# Side-chain choices for a minibinder against an Akkermansia LUD domain-containing protein

This site on the LUD domain-containing protein from Akkermansia poses a problem of mixed chemistry. A strand offers nonpolar side chains and backbone groups that can form hydrogen bonds, while the helices and loops around it carry several glutamates. A binder has to cover the greasy surface without leaving the nearby charges cut off from both water and a partner.

Target sequence: MEDPLSLEQCAGRLERRGFRSFVVPDLRAAAEVMRGLVREFRPSSASYGDSMTLKDAGILDDLRSNPDIQFYDGFVPGMVREEKWEIRRQGMTADLFLTGVNAVSMEGTLHWVDMVGNRVAPVAFGPRRVILLAGSNKLVATPAEARERIRRIAPLNARRHEGFRTPCMHTGICADCNSPDRLCNIHMSIVKCFPEGRISVILMEEPGGL

Starting design, a helical minibinder of 68 residues: MTLDEAERLYRRLKRAGAFSPWLRRNARAYLRHARRAQRRGGQEREVRRNLLWAKSMLKVAAFMEAPR

Co-folded model of the target and the binder:
């Protein structure tokens, strides 16, 4: 019987690949680590990629209310789409970017799927520092299993996008479609953090998000 | 890092003023829990988990202390 995947071992492998890593029991502890990192980084600007878990941590509210930080919020309900997209473009070069991750492998690799790219692009390049939050449900044994996890959650993620119609929303199974409404348009993996320490990964034992 | 080493690092960082109040409280609580579990015996998993959590808090404080 396989034991649960070890967050400690995963964090160690991430460190060996140049990431900074932190292991915490729950979202409250994750939020405190994030607050500490923000204080260390002293960003003059910040933005984020959409993440339910990140939103629940309260860190975005802290950043939004800090008068010393230019906060780019590209997800304000009711804002015109073109305006939201422009704010997201501005956020791609913020000093600090925060988001989640779709899978973290035990080999110390990070994996995403994105429709537009506004989440993955700033993780890859732009912001001086990146903070990633991942619940234990995101852990997979290998990079190949990260792709499989992403495929498995894709129908659930599609159902969260009202107005989109993909085959997987109906069937419950990813068919690697070519729908005009396809959401799984960009796959990104990061296998080594450069420069060293730019990306901080917070792994929490509590599951979070999809 | 051993529990003894983590406790020594905690004291050093505390003396250096490297902690926010939240980080200090959480690091101390996890270290205290780990020590209590170790003294009781038979709780190796609990010692390891709390030490790991404390190490994360210590790491944040240590970054804030580092000269750059």
């Amino acid at each position: 019987m396989e034991d649960p995947l070890s967050l400690e071992q995963c964090a160690g492998r991430l460190e060996r690949r140049g990431f900074r890593s932190f292991v915490v029991p729950d979202l409250r502890a994750a939020a405190e680590v994030m607050r500490g990192l923000v204080r260390e980084f002293r960003p003059s600007s910040a933005s984020y990629g959409d993440s339910m878990t990140l939103k629940d941590a309260g860190i975005l509210d802290d950043l939004r209310s800090n008068p010393d930080i230019q906060f780019y919020d590209g997800f304000v309900p009711g804002m015109v789409r073109e305006e939201k997209w422009e704010i997201r473009r501005q956020g791609m070069t913020a000093d600090l970017f925060l988001t989640g991750v779709n899978a973290v492998s035990m080999e110390g690799t990070l994996h995403w799927v994105d429709m537009v790219g506004n989440r993955v692009a700033p993780v890859a390049f732009g912001p001086r520092r990146v903070i990633l939050l991942a619940g234990s449900n995101k852990l997979v044994a290998t990079p190949a299993e990260a792709r499989e996890r992403i495929r498995r959650i894709a129908p659930l993620n599609a159902r969260r996008h009202e107005g989109f119609r993909t085959p997987c929303m109906h069937t419950g199974i990813c068919a690697d479609c070519n729908s005009p409404d396809r959401l799984c348009n960009i796959h990104m993996s990061i296998v080594k953090c450069f420069p060293e320490g730019r990306i901080s990964v917070i792994l929490m034992e509590e599951p979070g998000g999809l | 890092m051993t529990l003894d080493e983590a406790e020594r690092l905690y004291r050093r960082l505390k003396r250096a003023g490297a902690f926010s109040p939240w980080l200090r409280r959480n690091a101390r609580a996890y270290l205290r829990h780990a020590r209590r579990a170790q003294r009781r015996g038979g709780q190796e998993r609990e010692v390891r988990r709390n030490l790991l959590w404390a190490k994360s808090m210590l790491k944040v404080a240590a970054f804030m202390e580092a000269p750059r």

All structures and outcomes here are predictions, and none comes from an experiment.

In the starting complex, the binder's third helix lies along the target strand from R20 to V24, with further contacts from its second helix and the preceding loop. Each step ranks a variant against the working design, meaning the best sequence so far. Substitutions are always in the binder.

## L52→F

Binder L52, in the third helix, rests against target E8 and V23. Phenylalanine keeps the position nonpolar but makes it larger and flatter. Set against the target, this variant shows a large loss in predicted affinity, and leucine stays. The binder can no longer be placed with confidence, so there are no new contacts to read. A plausible explanation is that the ring does not fit the space between the target's helix and strand.

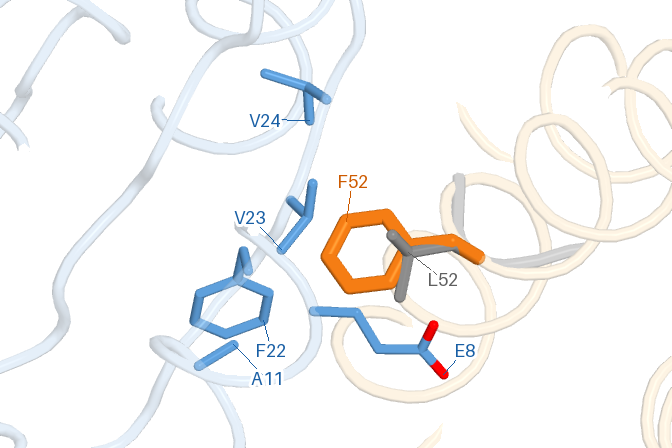
L52→F on the working design's pose near target E8, A11 and V23, with the old side chain gray, the new one orange and target residues blue. Here and below, any dashes link polar atoms that lie close in one sampled model; only those that persist from model to model count as bonds in the text.

## R49→E and K59→N

Both positions lie on the binder's third helix. R49 forms a salt bridge with target E205, while K59 pairs with target E15, donates a hydrogen bond to the backbone of S21 and lies against F22. The two substitutions greatly weaken predicted affinity and are not kept. No dependable complex emerges. Glutamate would face a like charge, and asparagine is neutral and probably too short to reach the lysine's partners, but their effects cannot be separated.

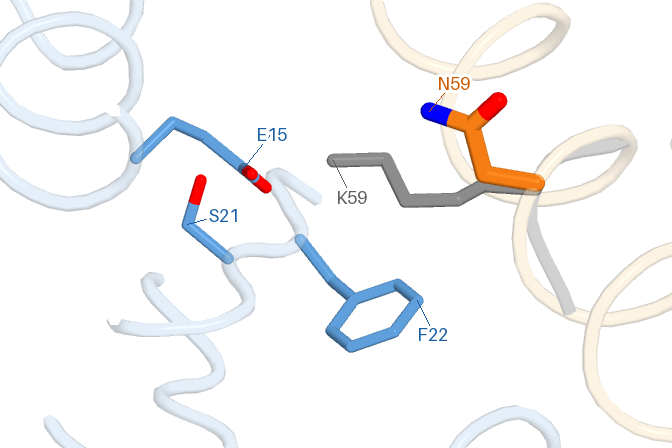
K59→N on the working design's pose, with target E15, S21 and F22.

## K59→E

Here binder K59 changes alone, reversing the charge beside target E15, S21 and F22. Once glutamate is in the sequence, affinity is expected to be far lower, so lysine remains. The binder's placement is uncertain, but the chemistry suggests a cause: a carboxylate would repel target E15 and could not donate a hydrogen bond to the strand.

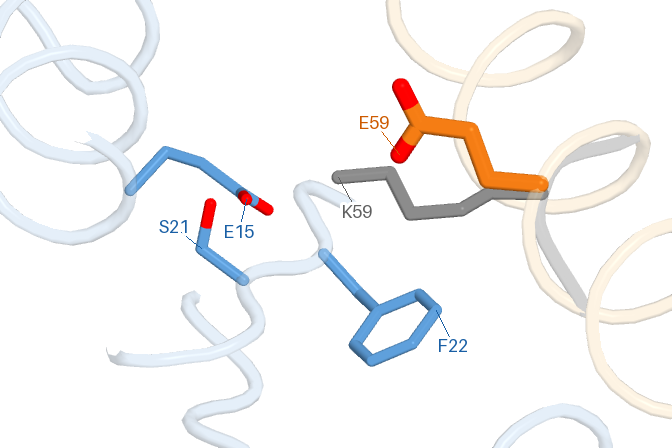
K59→E overlaid on the earlier pose beside target E15, S21 and F22.

## F63→D

Binder F63, toward the end of the third helix, sets its ring against target R20, F22 and E40. Aspartate, when placed in the working design, shifts predicted binding very unfavorably and is dropped. There is no reliable geometry for this variant. Any attraction to target R20 presumably fails to make up for losing the ring's broad contact and bringing an acid near target E40.

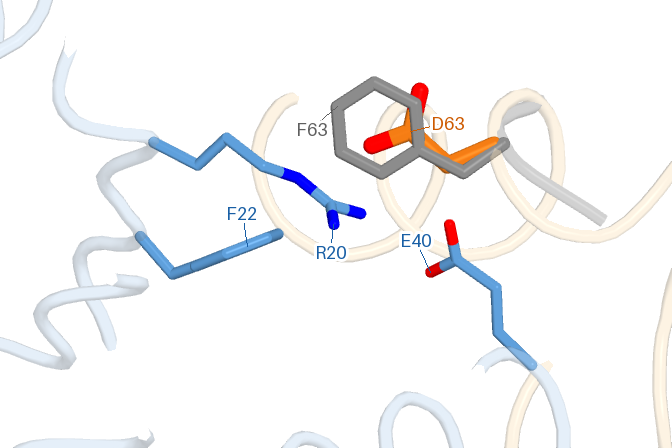
F63→D on the working design's pose among target R20, F22 and E40.

## K59→H

Histidine now replaces the binder lysine that links target E15, S21 and F22. The variant shows a large loss in computed affinity, and the working design stands. Its binding mode is unresolved. Histidine can donate a hydrogen bond, but it is shorter than lysine and mostly uncharged at neutral pH. Taken with the other replacements here, this suggests that the position needs reach and positive charge.

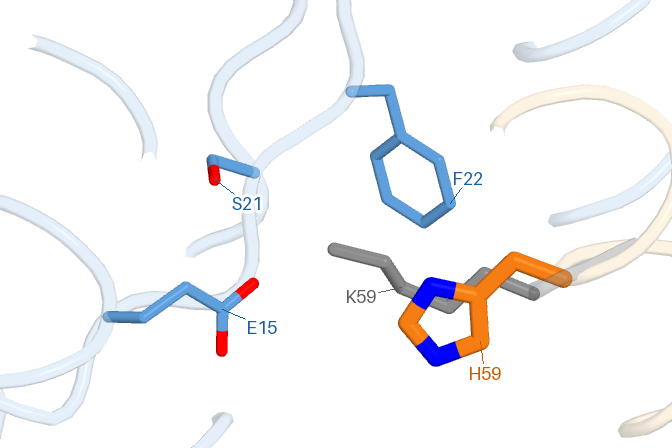
K59→H with target E15, S21 and F22.

## L52→Y and M64→D

Binder L52 contacts target E8 and V23, and binder M64, further along the same helix, leans on target R39 and E40. Substituting both sharply weakens predicted affinity, and neither change is retained. With no trustworthy structure, the reasons are tentative. Tyrosine may crowd its site as phenylalanine seems to, while aspartate would trade a nonpolar contact for a negative charge beside target E40.

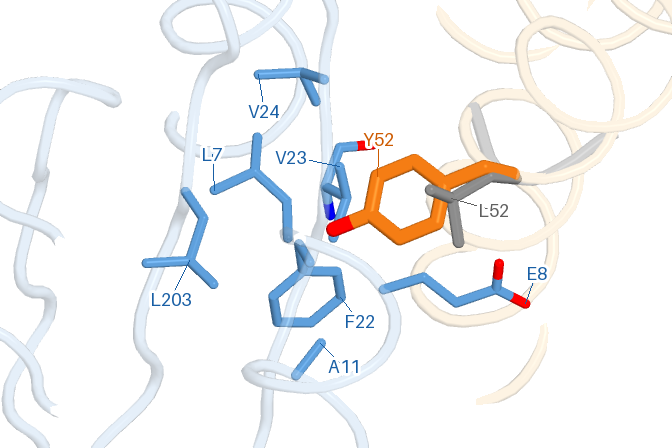
L52→Y overlaid on the earlier pose near target E8, A11, F22 and V23.

## L23→Y

Binder L23, in the second helix, only grazes target E32 and G36. With tyrosine in the sequence, predicted affinity is lower, though the drop is smaller than in the preceding steps. Leucine stays. The variant has no well-defined placement, and the long, rigid ring may be hard to accommodate against the target helix.

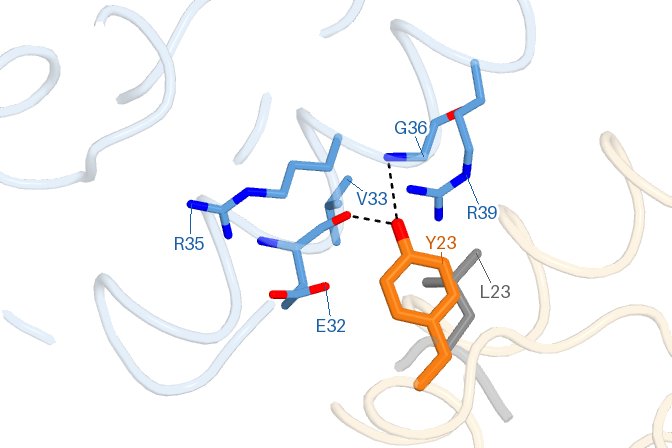
L23→Y beside target E32, R35, G36 and R39.

## S20→D

Binder S20 sits in the loop before the second helix and forms a hydrogen bond with target R39. Placing aspartate there shifts modelled binding strongly for the worse, so serine is retained. One might expect a salt bridge with the arginine, but no credible complex is obtained, and the contacts do not explain the loss.

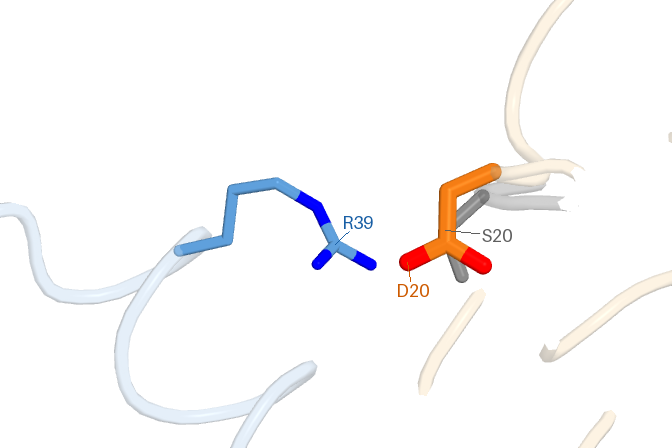
S20→D on the working design's pose next to target R39.

## N26→L

Binder N26, a polar residue in the second helix, makes only glancing contact with target E32. Leucine is similar in size but nonpolar. Against the target, this variant shows a large gain in predicted affinity and becomes the working design. L26 now nestles against target A29 and E32. It probably covers the alanine methyl group and the hydrocarbon part of the glutamate, a surface poorly suited to an amide that must shed water to reach it.

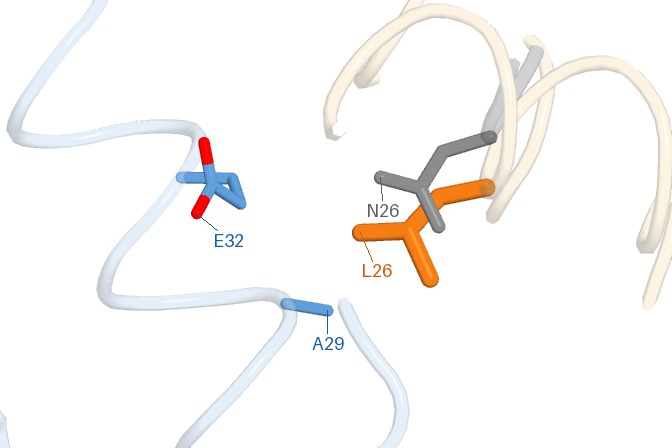
N26→L with target A29 and E32.

## M64→Y and P67→S

In the new working design, binder M64 contacts target R39, while binder P67, at the end of the third helix, makes no lasting contact. The pair of substitutions greatly improves predicted affinity, and both are carried forward with L26.

Y64 lies against target R39 and E40, and S67 just brushes that glutamate. Elsewhere, the backbone of binder A18 gains a hydrogen bond to target R39. Tyrosine may offer a flat surface for the stems of the two charged side chains, and removing proline may ease the end of the helix. Neither substitution is tested alone, so the gain belongs to the pair.

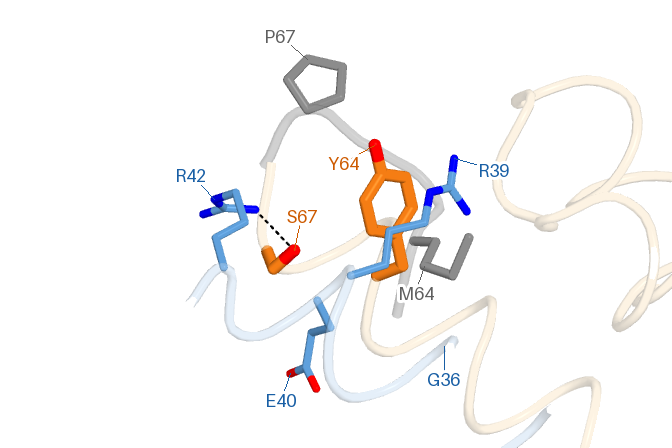
M64→Y and P67→S near target G36, R39, E40 and R42.

## F19→Y and R45→K

Binder F19, in the loop, lightly touches target R39, and binder R45, in the third helix, forms a salt bridge with target D3. Both replacements are chemically conservative. Once they are in the sequence, predicted affinity is far lower, and they are discarded. The binder adopts a different pose in which neither Y19 nor K45 holds a contact. Lysine may not reproduce arginine's pairing geometry, but the contacts do not reveal which change matters or why the effect is so large.

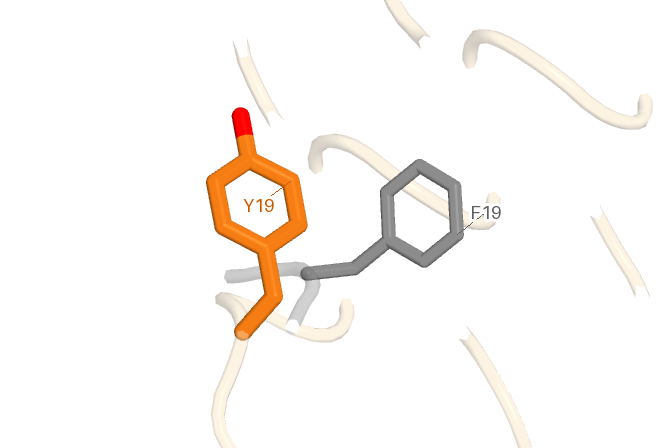
F19→Y with the old binder laid onto the new pose and no target residue near enough to draw.

## L26→M and V60→N

Binder L26 covers target A29 and E32, while binder V60 sits centrally against target F22, V33 and G36. These substitutions, placed in the working design, move predicted binding a long way in the unfavorable direction and are not kept.

The binder slides, bringing M26 against target E32 and V33. N60 contacts target R20 and F22 and forms hydrogen bonds with R20 and the S21 backbone. Binder W22 leaves target E32 for F22, V33 and the G36 backbone, while binder A18 loses its hydrogen bond and binder L23 its contact with target E32. The new bonds evidently do not compensate. An amide on a nonpolar patch is a likely cost, although methionine may contribute.

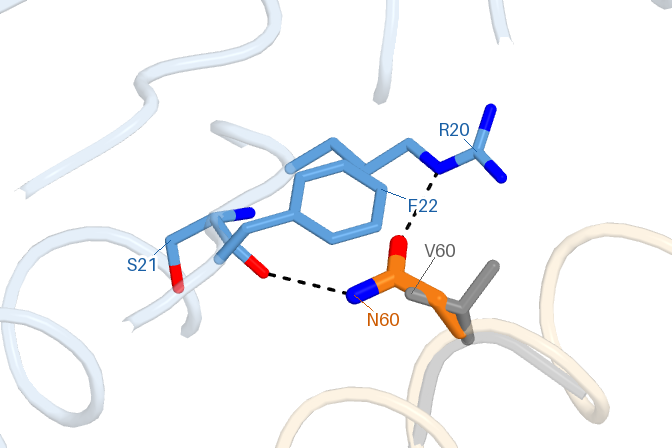
V60→N with target R20, S21 and F22, the old binder overlaid on the new pose.

## L23→K and Y64→R

Binder L23 now rests on target E32, and binder Y64 on target R39 and E40, so each substitution puts a positive charge near a glutamate. The variant shows a large loss in predicted affinity and is set aside. It cannot be positioned reliably. Exposed ion pairs may be worth less than the packing they would replace, and arginine could also repel target R39. Either change could be responsible.

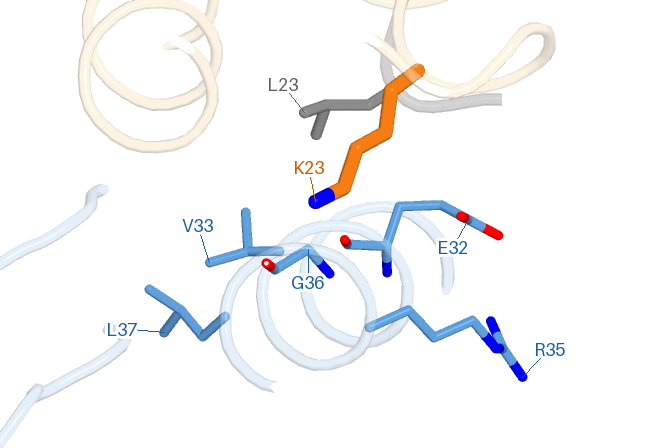
L23→K on the working design's pose near target E32, V33, R35 and G36.

## L52→K and W53→R

Binder L52 meets target E8 and V23. Its neighbor W53 spreads over target V23, V24, P25 and E205, donating a hydrogen bond to the last. Making both positions basic severely weakens computed affinity, and the working design is unchanged. The binder docks differently: K52 has no persistent partner, and R53 contacts target M52 and pairs with target D56. Losing two adjacent hydrophobic side chains probably removes much of what holds the helix on the strand.

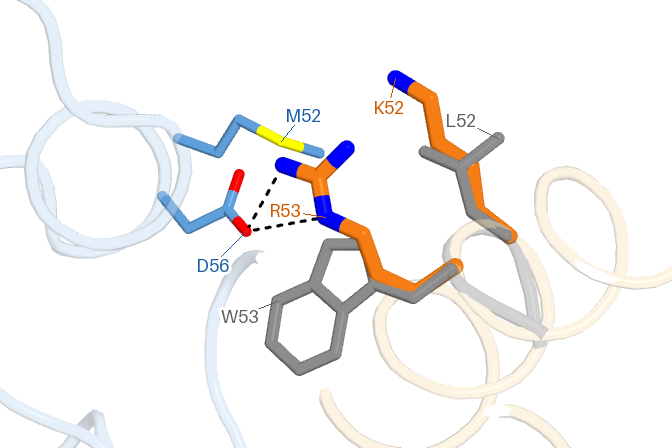
L52→K and W53→R with target M52 and D56, the old binder overlaid on the new pose.

## F63→V

Valine replaces the binder ring that contacts target R20, F22 and E40, keeping the position nonpolar. With it in place, affinity is expected to be much lower, so phenylalanine stays. The pose shifts, leaving V63 with only a faint contact to target R159. Since aspartate also fares badly, the size and shape of the ring probably matter. Valine's weaker preference for helices may add to the cost.

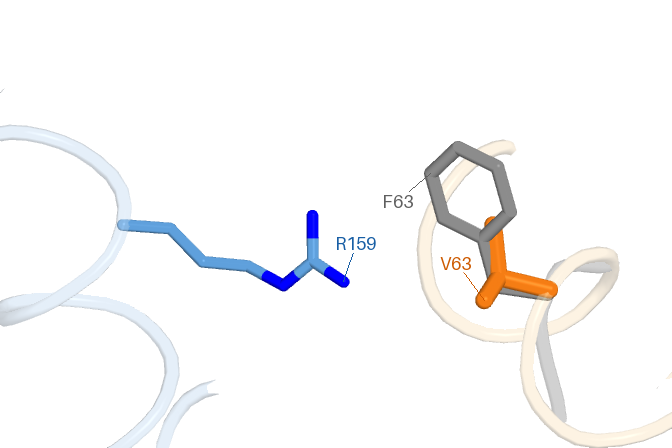
F63→V near target R159, with the old binder laid onto the new pose.

## H33→R

Binder H33 lies in the second helix and has no consistent contact with the target. Arginine, when placed in the working design, leaves predicted binding about where it was, and histidine is retained. R33 finds no steady partner either, which suggests that the position lies outside the functional interface.

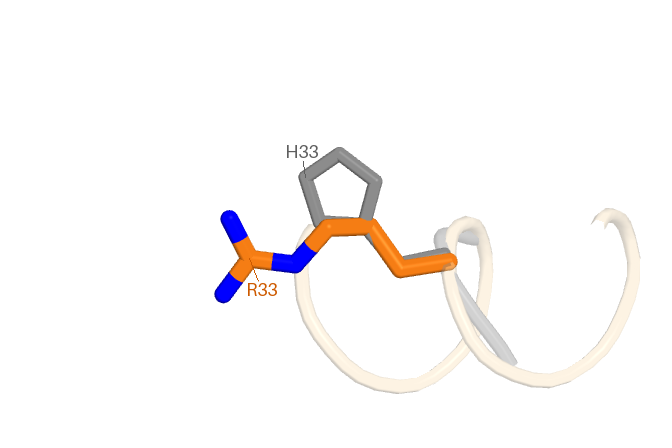
H33→R, with no target residue close enough to draw.

## L52→T

Threonine puts a smaller, more polar side chain where binder L52 meets target E8 and V23. The variant shows a large loss in predicted affinity, and leucine is kept. The binder takes up another pose, with T52 making no sustained contact. Together with the aromatic and lysine variants, this points to a site that selects for both nonpolar character and shape.

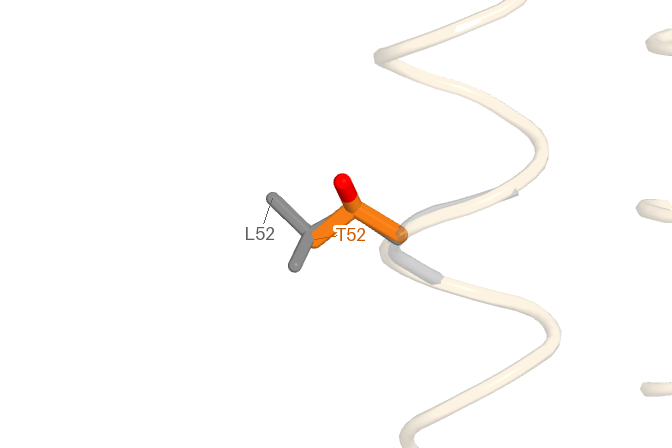
L52→T with the old binder overlaid on the new pose and no target residue within drawing range.

## The design with N26→L, M64→Y and P67→S

The best design of the series carries these three substitutions. It ranks far above the start in predicted binding, and its interface is modelled with confidence.

Final sequence: MTLDEAERLYRRLKRAGAFSPWLRRLARAYLRHARRAQRRGGQEREVRRNLLWAKSMLKVAAFYEASR

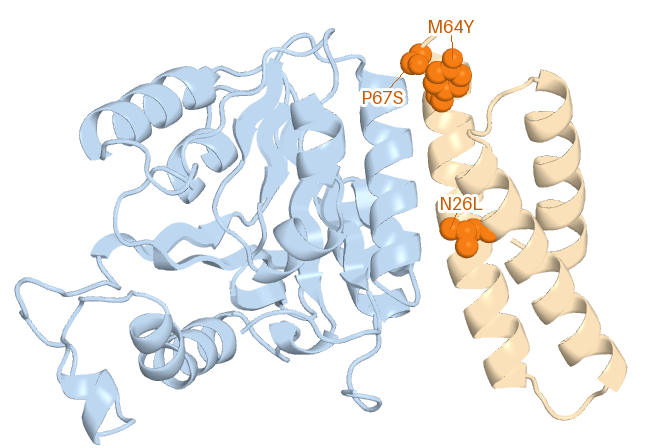
The whole final complex, with the target pale blue, the binder pale orange and the side chains from N26→L, M64→Y and P67→S as orange spheres.

## What this target wants from a binder

The predictions favor a helix that lays well-fitted nonpolar side chains along the target strand and its neighbors. In the binder, that means leucine at 52, a broad ring at 63, and W53, M57 and V60 between them. Single substitutions support the choices at 52 and 63. The evidence for W53 and V60 comes from paired changes, and that for M57 only from its contact with target V33.

Among the polar contacts, the best supported is binder K59, whose long, positive side chain reaches both target E15 and the S21 backbone. Binder S56 also forms a hydrogen bond with the strand, and binder R45 and R49 pair with target D3 and E205, though none of these three is tested alone.

Along the flanking target helix, the predictions favor leucine at binder position 26 over target A29 and E32, supported by binder W22 and L23. They also favor binder Y64, introduced together with S67, against target R39 and E40.

They disfavor aromatic or polar replacements at binder position 52, shorter or acidic ones at 59, small ones at 63, tyrosine at 23 and aspartate at 20. A charged target residue does not necessarily call for the opposite charge. In these models, the better designs keep the existing salt bridges and add close packing against the stems of the surrounding charged side chains.